Substitutions in a nanobody directed at a ProQ/FinO domain

The nanobody covers a mostly helical surface of a ProQ/FinO domain-containing protein from Enterobacteriaceae. CDR1 lies along a helix bearing polar side chains, CDR2 meets a loop containing an aspartate, and CDR3 reaches across a group of aromatic residues.

Target sequence: MGRKTRSNRYKKIIQALSDRYPAAFSLTPYKVLPLHDGIYDEIFHDLGRIPPEYKKRIAFAVWWHRNRTSYLRAIAFGEHYRNLAGNRLERPSVESMRQARDELIRRGEWSKRMEKLHKVNTGRKNAANR

Starting nanobody: QVQLQESGGGLVQPGGSLRLSCAASGFTFSEQSMSWVRQAPGEGREWVSSIYFNGSSTYYDDSVKGRFTIARDNVKNTLYLLMDSLKSDDTAVYYCTTGLIFGGIFLDFGVWGQGTQVTVSS

Backbone model:
Amino acid sequence: MGRKTRSNRYKKIIQALSDRYPAAFSLTPYKVLPLHDGIYDEIFHDLGRIPPEYKKRIAFAVWWHRNRTSYLRAIAFGEHYRNLAGNRLERPSVESMRQARDELIRRGEWSKRMEKLHKVNTGRKNAANR
Amino acid sequence: QVQLQESGGGLVQPGGSLRLSCAASGFTFSEQSMSWVRQAPGEGREWVSSIYFNGSSTYYDDSVKGRFTIARDNVKNTLYLLMDSLKSDDTAVYYCTTGLIFGGIFLDFGVWGQGTQVTVSS
């Protein structure tokens, strides 16, 4: 009960972020994209002066979003990181893709189909170095 | 289960050097920005340094800038703090954490190591 109430609060904040930054945020699992690590700085720069407590609420919601199964799936398959404007940046490192897969396995959220796709996508990234 | 474990602390003379390590497990370390925080005897916790997971941006408290270097190895899931030119004021327990600093506010996401003692004494 308390975990579902906290989750609902974070969802409301992510919904508000997706209304304001639709190119970077979505609650819809198949639309979830990786966010580059400067995303907090971009959000707070764009929002301007806000009370510290609101900064904390937004930051926790974004942290929660980045730990969602749908987010880890996007990392594991090598989807490009996005900045706040939605521009494509680099792909996650092979190590990040592997660690996201391992976490999805631990959650029971990994399938044989996903493993085949993951191997293809990590193979493409490795081959691109040569 | 999520774990952070610091090591590498010890007793050193002023001007000496130490390398702290933080071994991480149970989470996607390569997608997690990390920080070092210290606590001196009788004082509150003070942010020391942060490193972002992608783009390698590093940040330091003014009191350690130029003397300390934060680093990470995402393959070994290890966070480091290289401390040079140590002063008695650096004496503290040093913690690694998933907490981060933004706009002067430390965001405590609740994952902390047990700490490692650094003592700088002549």

Every structure and outcome here reflects how a predictive model sees the interface, and none is a laboratory measurement. Numbering is sequential along each chain and follows no antibody scheme. Target residues are marked as such, and all others belong to the nanobody. Each mutant is made from, and compared with, the baseline, meaning the best design so far.

1. F29Y+F53M alters two phenylalanines. The backbone of F29 in CDR1 hydrogen-bonds to target Q99, while F53 in CDR2 rests against target D37, R66 and Y81. Predicted affinity following these substitutions turns out much lower. The mutant cannot be placed reliably on the target. Losing the ring beside target R66 and Y81 may matter, but the two changes are not separated.

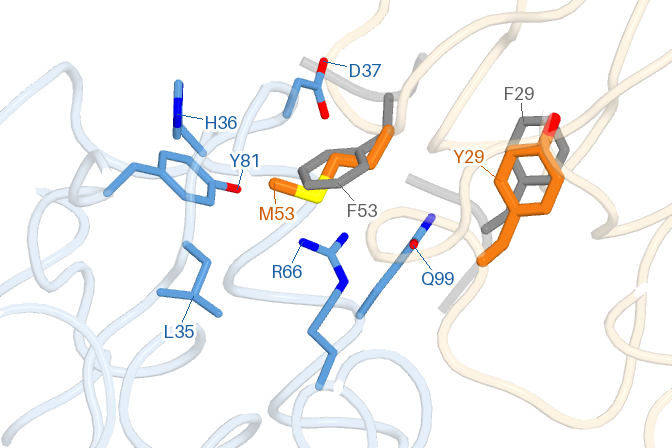
F29Y+F53M is shown with target D37, R66, Y81 and Q99, with old side chains in gray, new ones in orange and target residues in blue. Here and below, any dashes link polar atoms that lie close in one sampled model; the text goes by what most predictions agree on, which may be fewer bonds.

2. S30Y+D108W replaces a CDR1 serine that hydrogen-bonds to target S96 and Q99, and a CDR3 aspartate that grazes target F60. Applied to the baseline, the pair yields a far looser binder in the prediction. No dependable binding geometry emerges. Both side chains grow considerably, and tyrosine may crowd the helix that serine approaches closely.

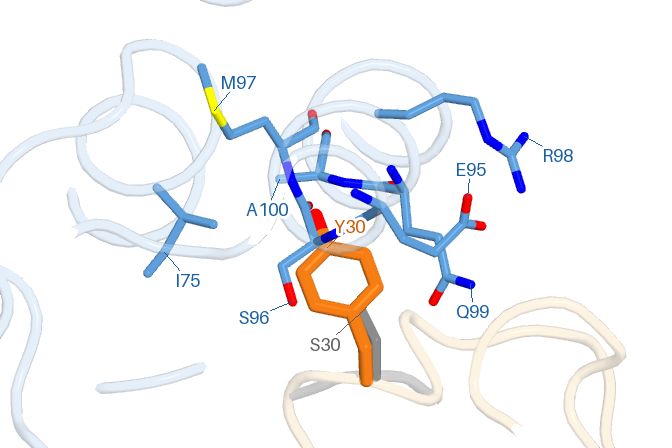
S30Y, laid onto the baseline pose, is shown beside target E95, S96 and Q99.

3. F29R+Y52D puts charges in place of F29, with its backbone bond to target Q99, and CDR2 residue Y52, which lies against target D37. For predicted binding, the combination is very harmful. The arrangement of the complex is uncertain, though an aspartate next to target D37 would plausibly be repelled.

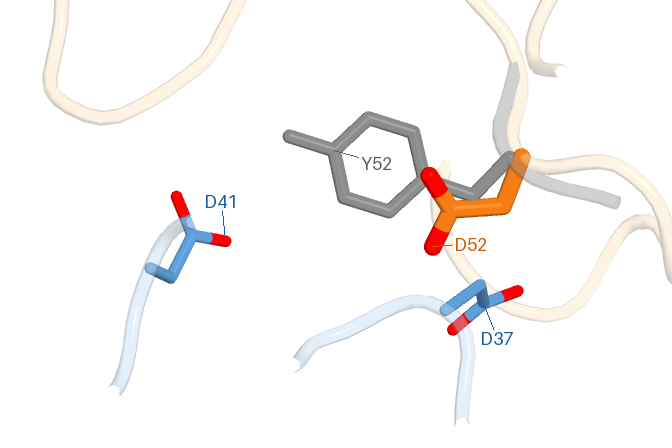
Y52D is overlaid on the baseline pose near target D37 and D41.

4. Y52G+I105G removes the side chains that touch target D37 from CDR2 and target P52 from CDR3. Computed affinity turns out lower. The model settles on no clear placement. Glycine offers no side chain for packing and makes loops more flexible, either of which could contribute.

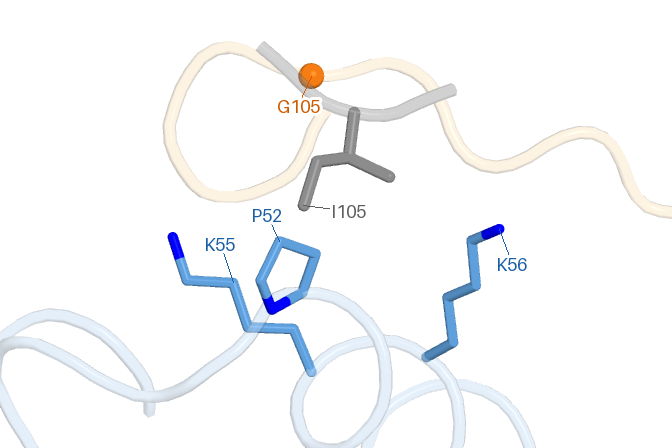
I105G is overlaid on the baseline pose with target P52, K55 and K56.

5. T28N+Y52N introduces asparagines where T28 of CDR1 contacts target Q99 and Y52 contacts target D37. The pair is expected to yield a much looser binder. Its contacts cannot be assigned with confidence. Every mutant so far that lacks Y52 fares worse, which suggests a role for the ring, although each carries a second substitution.

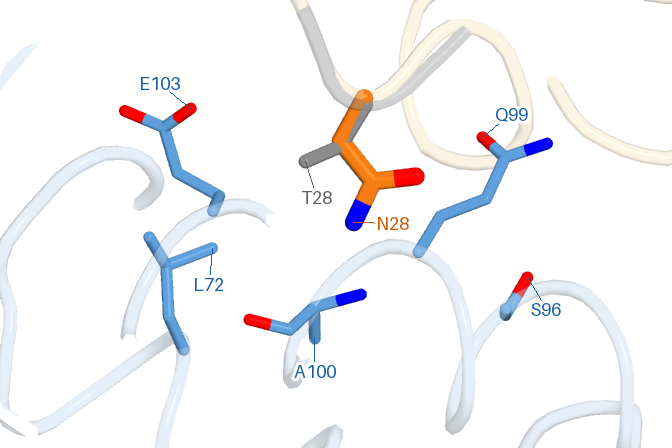
T28N, laid onto the baseline pose, is shown with target S96, Q99 and E103.

6. F102M+L107I exchanges two hydrophobic residues in CDR3, where F102 sits against target Y40 and F44, and L107 against target K56 and A59. For modelled binding, the exchange is highly beneficial, and this mutant becomes the baseline. M102 keeps the same aromatic partners, I107 additionally reaches target F60, and the G103 backbone gains a hydrogen bond to target K55. A flexible methionine and a differently branched isoleucine may let the loop seat better, but neither can be credited alone.

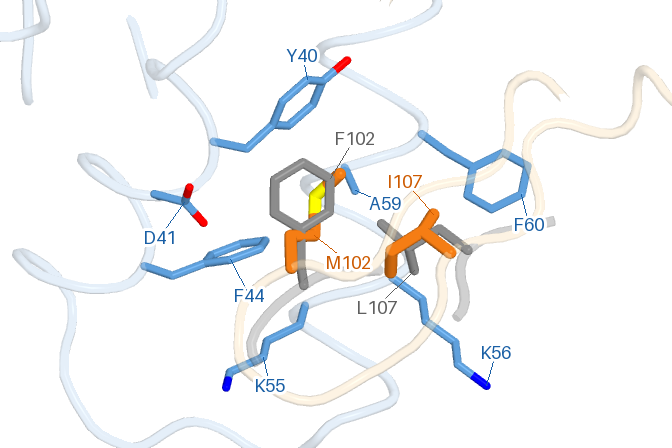
F102M+L107I is shown among target Y40, F44, K55, K56, A59 and F60.

7. F29L+M102Y changes F29, whose backbone bonds to target Q99, and the methionine lying against target Y40 and F44. Predicted affinity turns out much lower. No reliable complex is obtained. Tyrosine may be too bulky or polar at position 102, or the F29 ring may help shape CDR1.

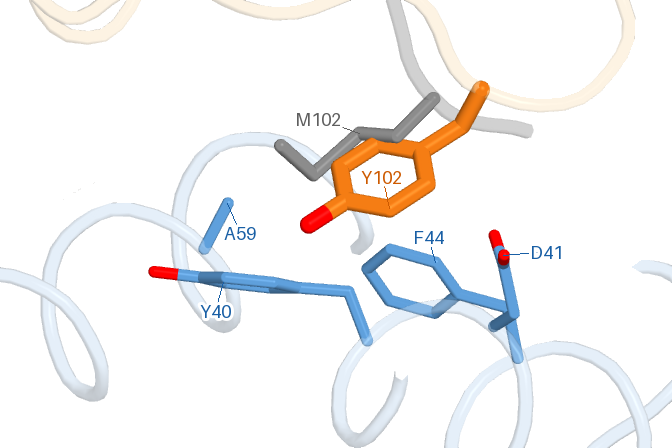
M102Y is shown beside target Y40, D41, F44 and A59.

8. S30A removes the hydroxyl that hydrogen-bonds to target S96 and Q99. The substitution yields a tighter predicted binder and is carried forward. A30 fits against target E95 and S96, its backbone bonds to target S96 and Q99, and T28 now touches target E103. The smaller side chain probably lets CDR1 settle against the helix, with backbone bonding compensating for the hydroxyl.

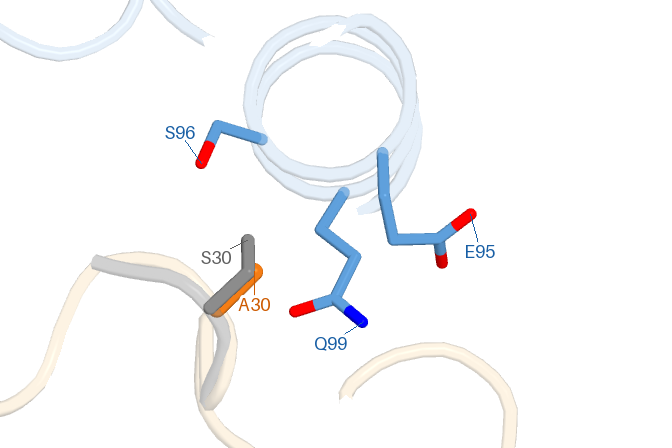
S30A is shown with target E95, S96 and Q99.

9. I105Y+I107D replaces two CDR3 isoleucines. In the current baseline, I105 contacts target P52 and K55, and I107 contacts target A59. For computed binding, the pair is severely harmful. The nanobody's position is unresolved. Burying a carboxylate against target A59 is likely to be costly, and the larger residue at 105 may add strain.

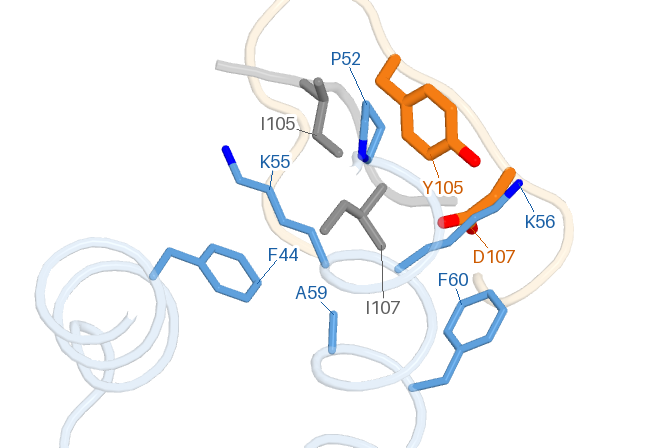
I105Y+I107D is overlaid on the baseline pose with target P52, K55, K56 and A59.

10. A30S+F53Y adds hydroxyls to A30, which adjoins target E95 and S96, and to F53, which touches target D37, R66 and Y81. Modelled affinity turns out much lower. S30 recovers its earlier hydrogen bonds, Y53 bonds to the backbone of target L35 and D37, and E31 forms a salt bridge with target R66. Meanwhile, G103 and I105 lose contact with target K55. The added polar bonds may fail to repay that loss and the cost of shedding water.

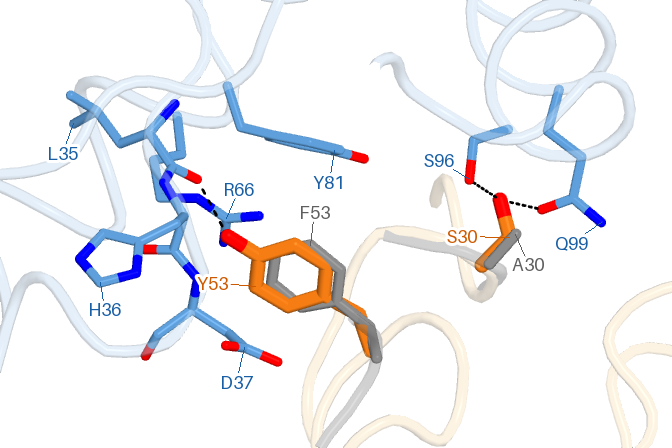
A30S+F53Y is shown with target L35, D37, R66, Y81, S96 and Q99.

11. S33N changes a CDR1 serine that only brushes target D37. It is predicted to yield a far looser binder. No trustworthy placement results, and the marginal contact of serine does not explain so large an effect. Space at this position may be limited.

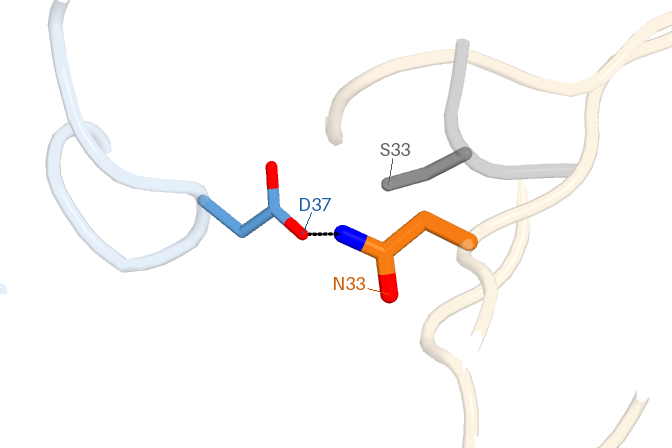
S33N is shown next to target D37.

12. S33Y puts an aromatic ring at the same position on the fringe of target D37. For predicted binding, it is very harmful. The geometry is again uncertain. That both an amide and a ring fare poorly suggests that position 33 needs to stay small.

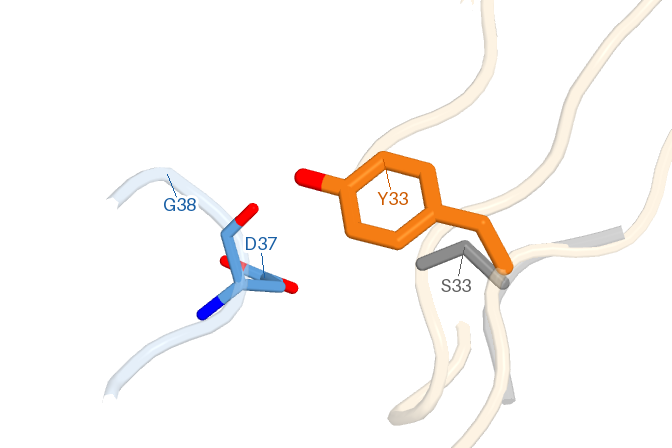
S33Y is overlaid on the baseline pose beside target D37 and G38.

13. Q32Y+I107W replaces a CDR1 glutamine hydrogen-bonded to target W63 and the isoleucine against target A59. Computed affinity turns out much lower. The nanobody adopts a different pose, with Y32 bonded to target R49 and W107 against target Y54 and I58. One or both larger rings probably do not fit the original site.

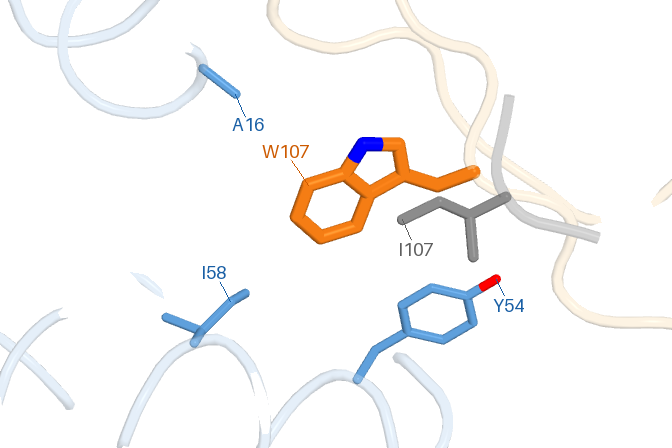
I107W is shown with target A16, Y54 and I58, with the baseline nanobody laid onto the new pose.

14. N54R changes a CDR2 asparagine that touches target D37 and Y81 and hydrogen-bonds to target E90. It yields a tighter binder in the model and joins the baseline. R54 retains a backbone bond to target D37, forms salt bridges with target D37 and E90, and hydrogen-bonds to target H36. A long, positively charged side chain appears well suited to spanning these acidic loop residues.

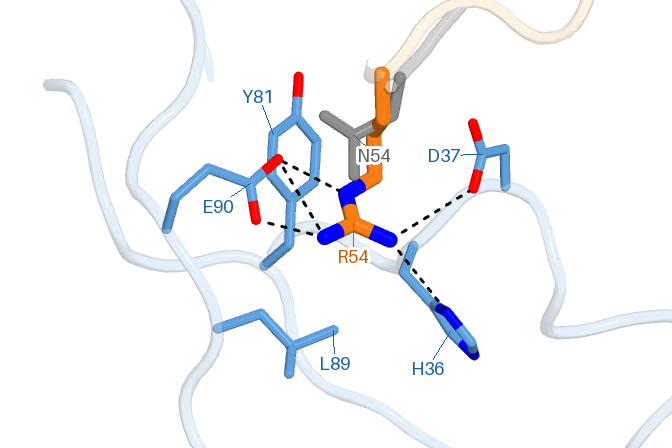
N54R is shown among target H36, D37, Y81 and E90.

15. F109N replaces a CDR3 ring nestled among target Y40, A59, F60 and W63. For expected binding, the substitution is strongly harmful. Of those partners, N109 reaches only target F60. A short polar amide presumably leaves this hydrophobic patch poorly filled.

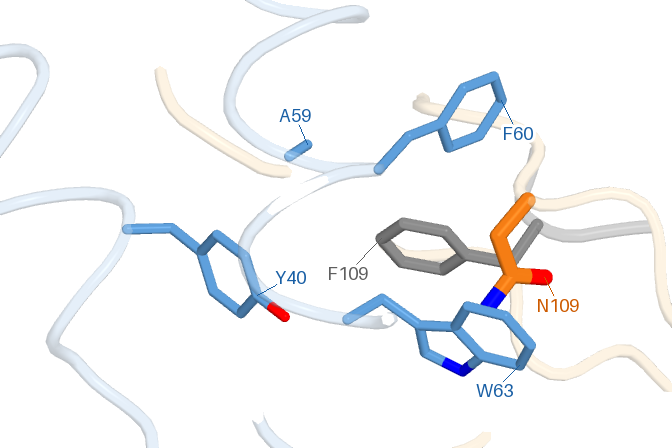
F109N is shown with target Y40, A59, F60 and W63.

16. E31L+M102L introduces two leucines. E31 in CDR1 lies against target I75, Y81 and S96 and hydrogen-bonds to the latter two, while M102 contacts target Y40 and F44. Predicted affinity turns out higher, and both substitutions are kept. L31 gives up the side-chain hydrogen bonds but retains contact with target I75 and S96 and a backbone bond to target R66. L102 has the same partners as methionine. Elsewhere, A30, F53 and framework V75 gain contacts with target Q99, H36 and E95, respectively, while T28 leaves target Q99 and G103 loses a backbone bond to target D41. Leucine may be easier than glutamate to bury beside target I75, though its contribution is not isolated.

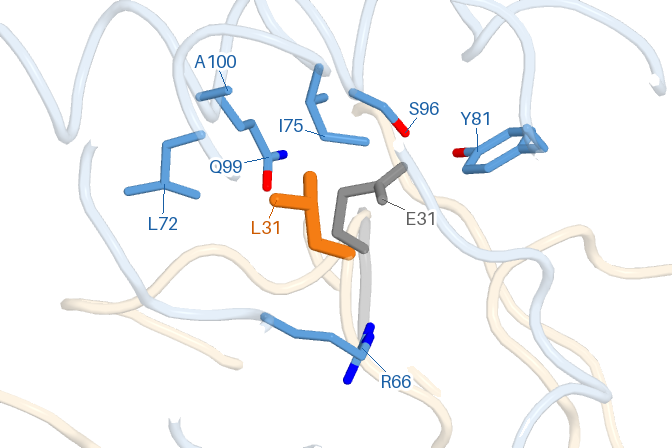
E31L is shown with target R66, L72, I75, Y81 and S96.

17. L31K+Q32Y changes neighboring CDR1 residues, the first against target I75 and S96 and the second against target W63. The pair yields a far looser predicted binder. No convincing placement is found. A charge near target I75 may be unfavorable, and Y32, also present in mutant 13, may be too large.

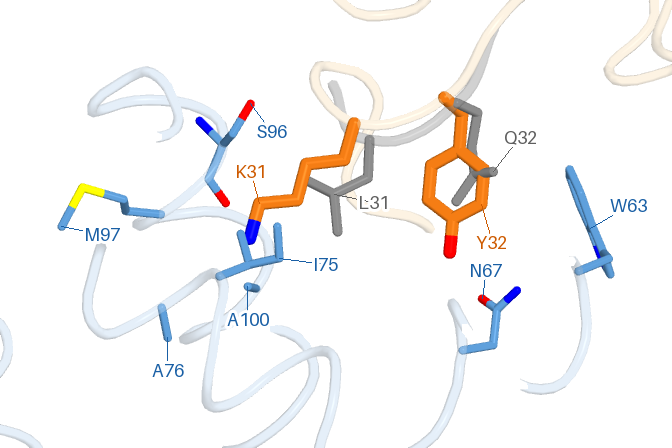
L31K+Q32Y is overlaid on the baseline pose with target W63, N67, I75 and S96.

The best design overall is mutant 16. It carries S30A+E31L+N54R+F102L+L107I relative to the starting nanobody, is predicted to bind far better, and has a confidently modelled interface.

Final nanobody: QVQLQESGGGLVQPGGSLRLSCAASGFTFALQSMSWVRQAPGEGREWVSSIYFRGSSTYYDDSVKGRFTIARDNVKNTLYLLMDSLKSDDTAVYYCTTGLILGGIFIDFGVWGQGTQVTVSS

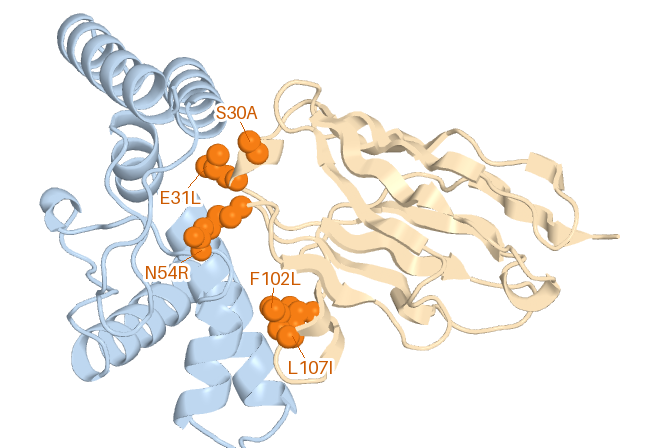
The final complex is shown with the target in pale blue, the nanobody in pale orange and side chains that differ from the start as orange spheres.

The predictions favor a hydrophobic CDR3 over target Y40, F44, A59, F60 and W63, with an aromatic ring at 109 and aliphatic side chains at 102, 105 and 107. In CDR2, they favor arginine at 54 to pair with target D37 and E90, alongside the rings of Y52 and F53. In CDR1, they favor alanine at 30, leucine at 31 and a small serine at 33, with the loop's backbone bonding to target R66, S96 and Q99. Single substitutions support the preferences at 30, 33, 54 and 109, whereas the others are inferred from pairs. The predictions argue most directly against enlarging S33 or putting a small polar residue at 109. Less directly, they disfavor replacing F29, Y52 or F53, placing bulky rings at 30, 32, 102 or 107, and putting charge at 31 or 107.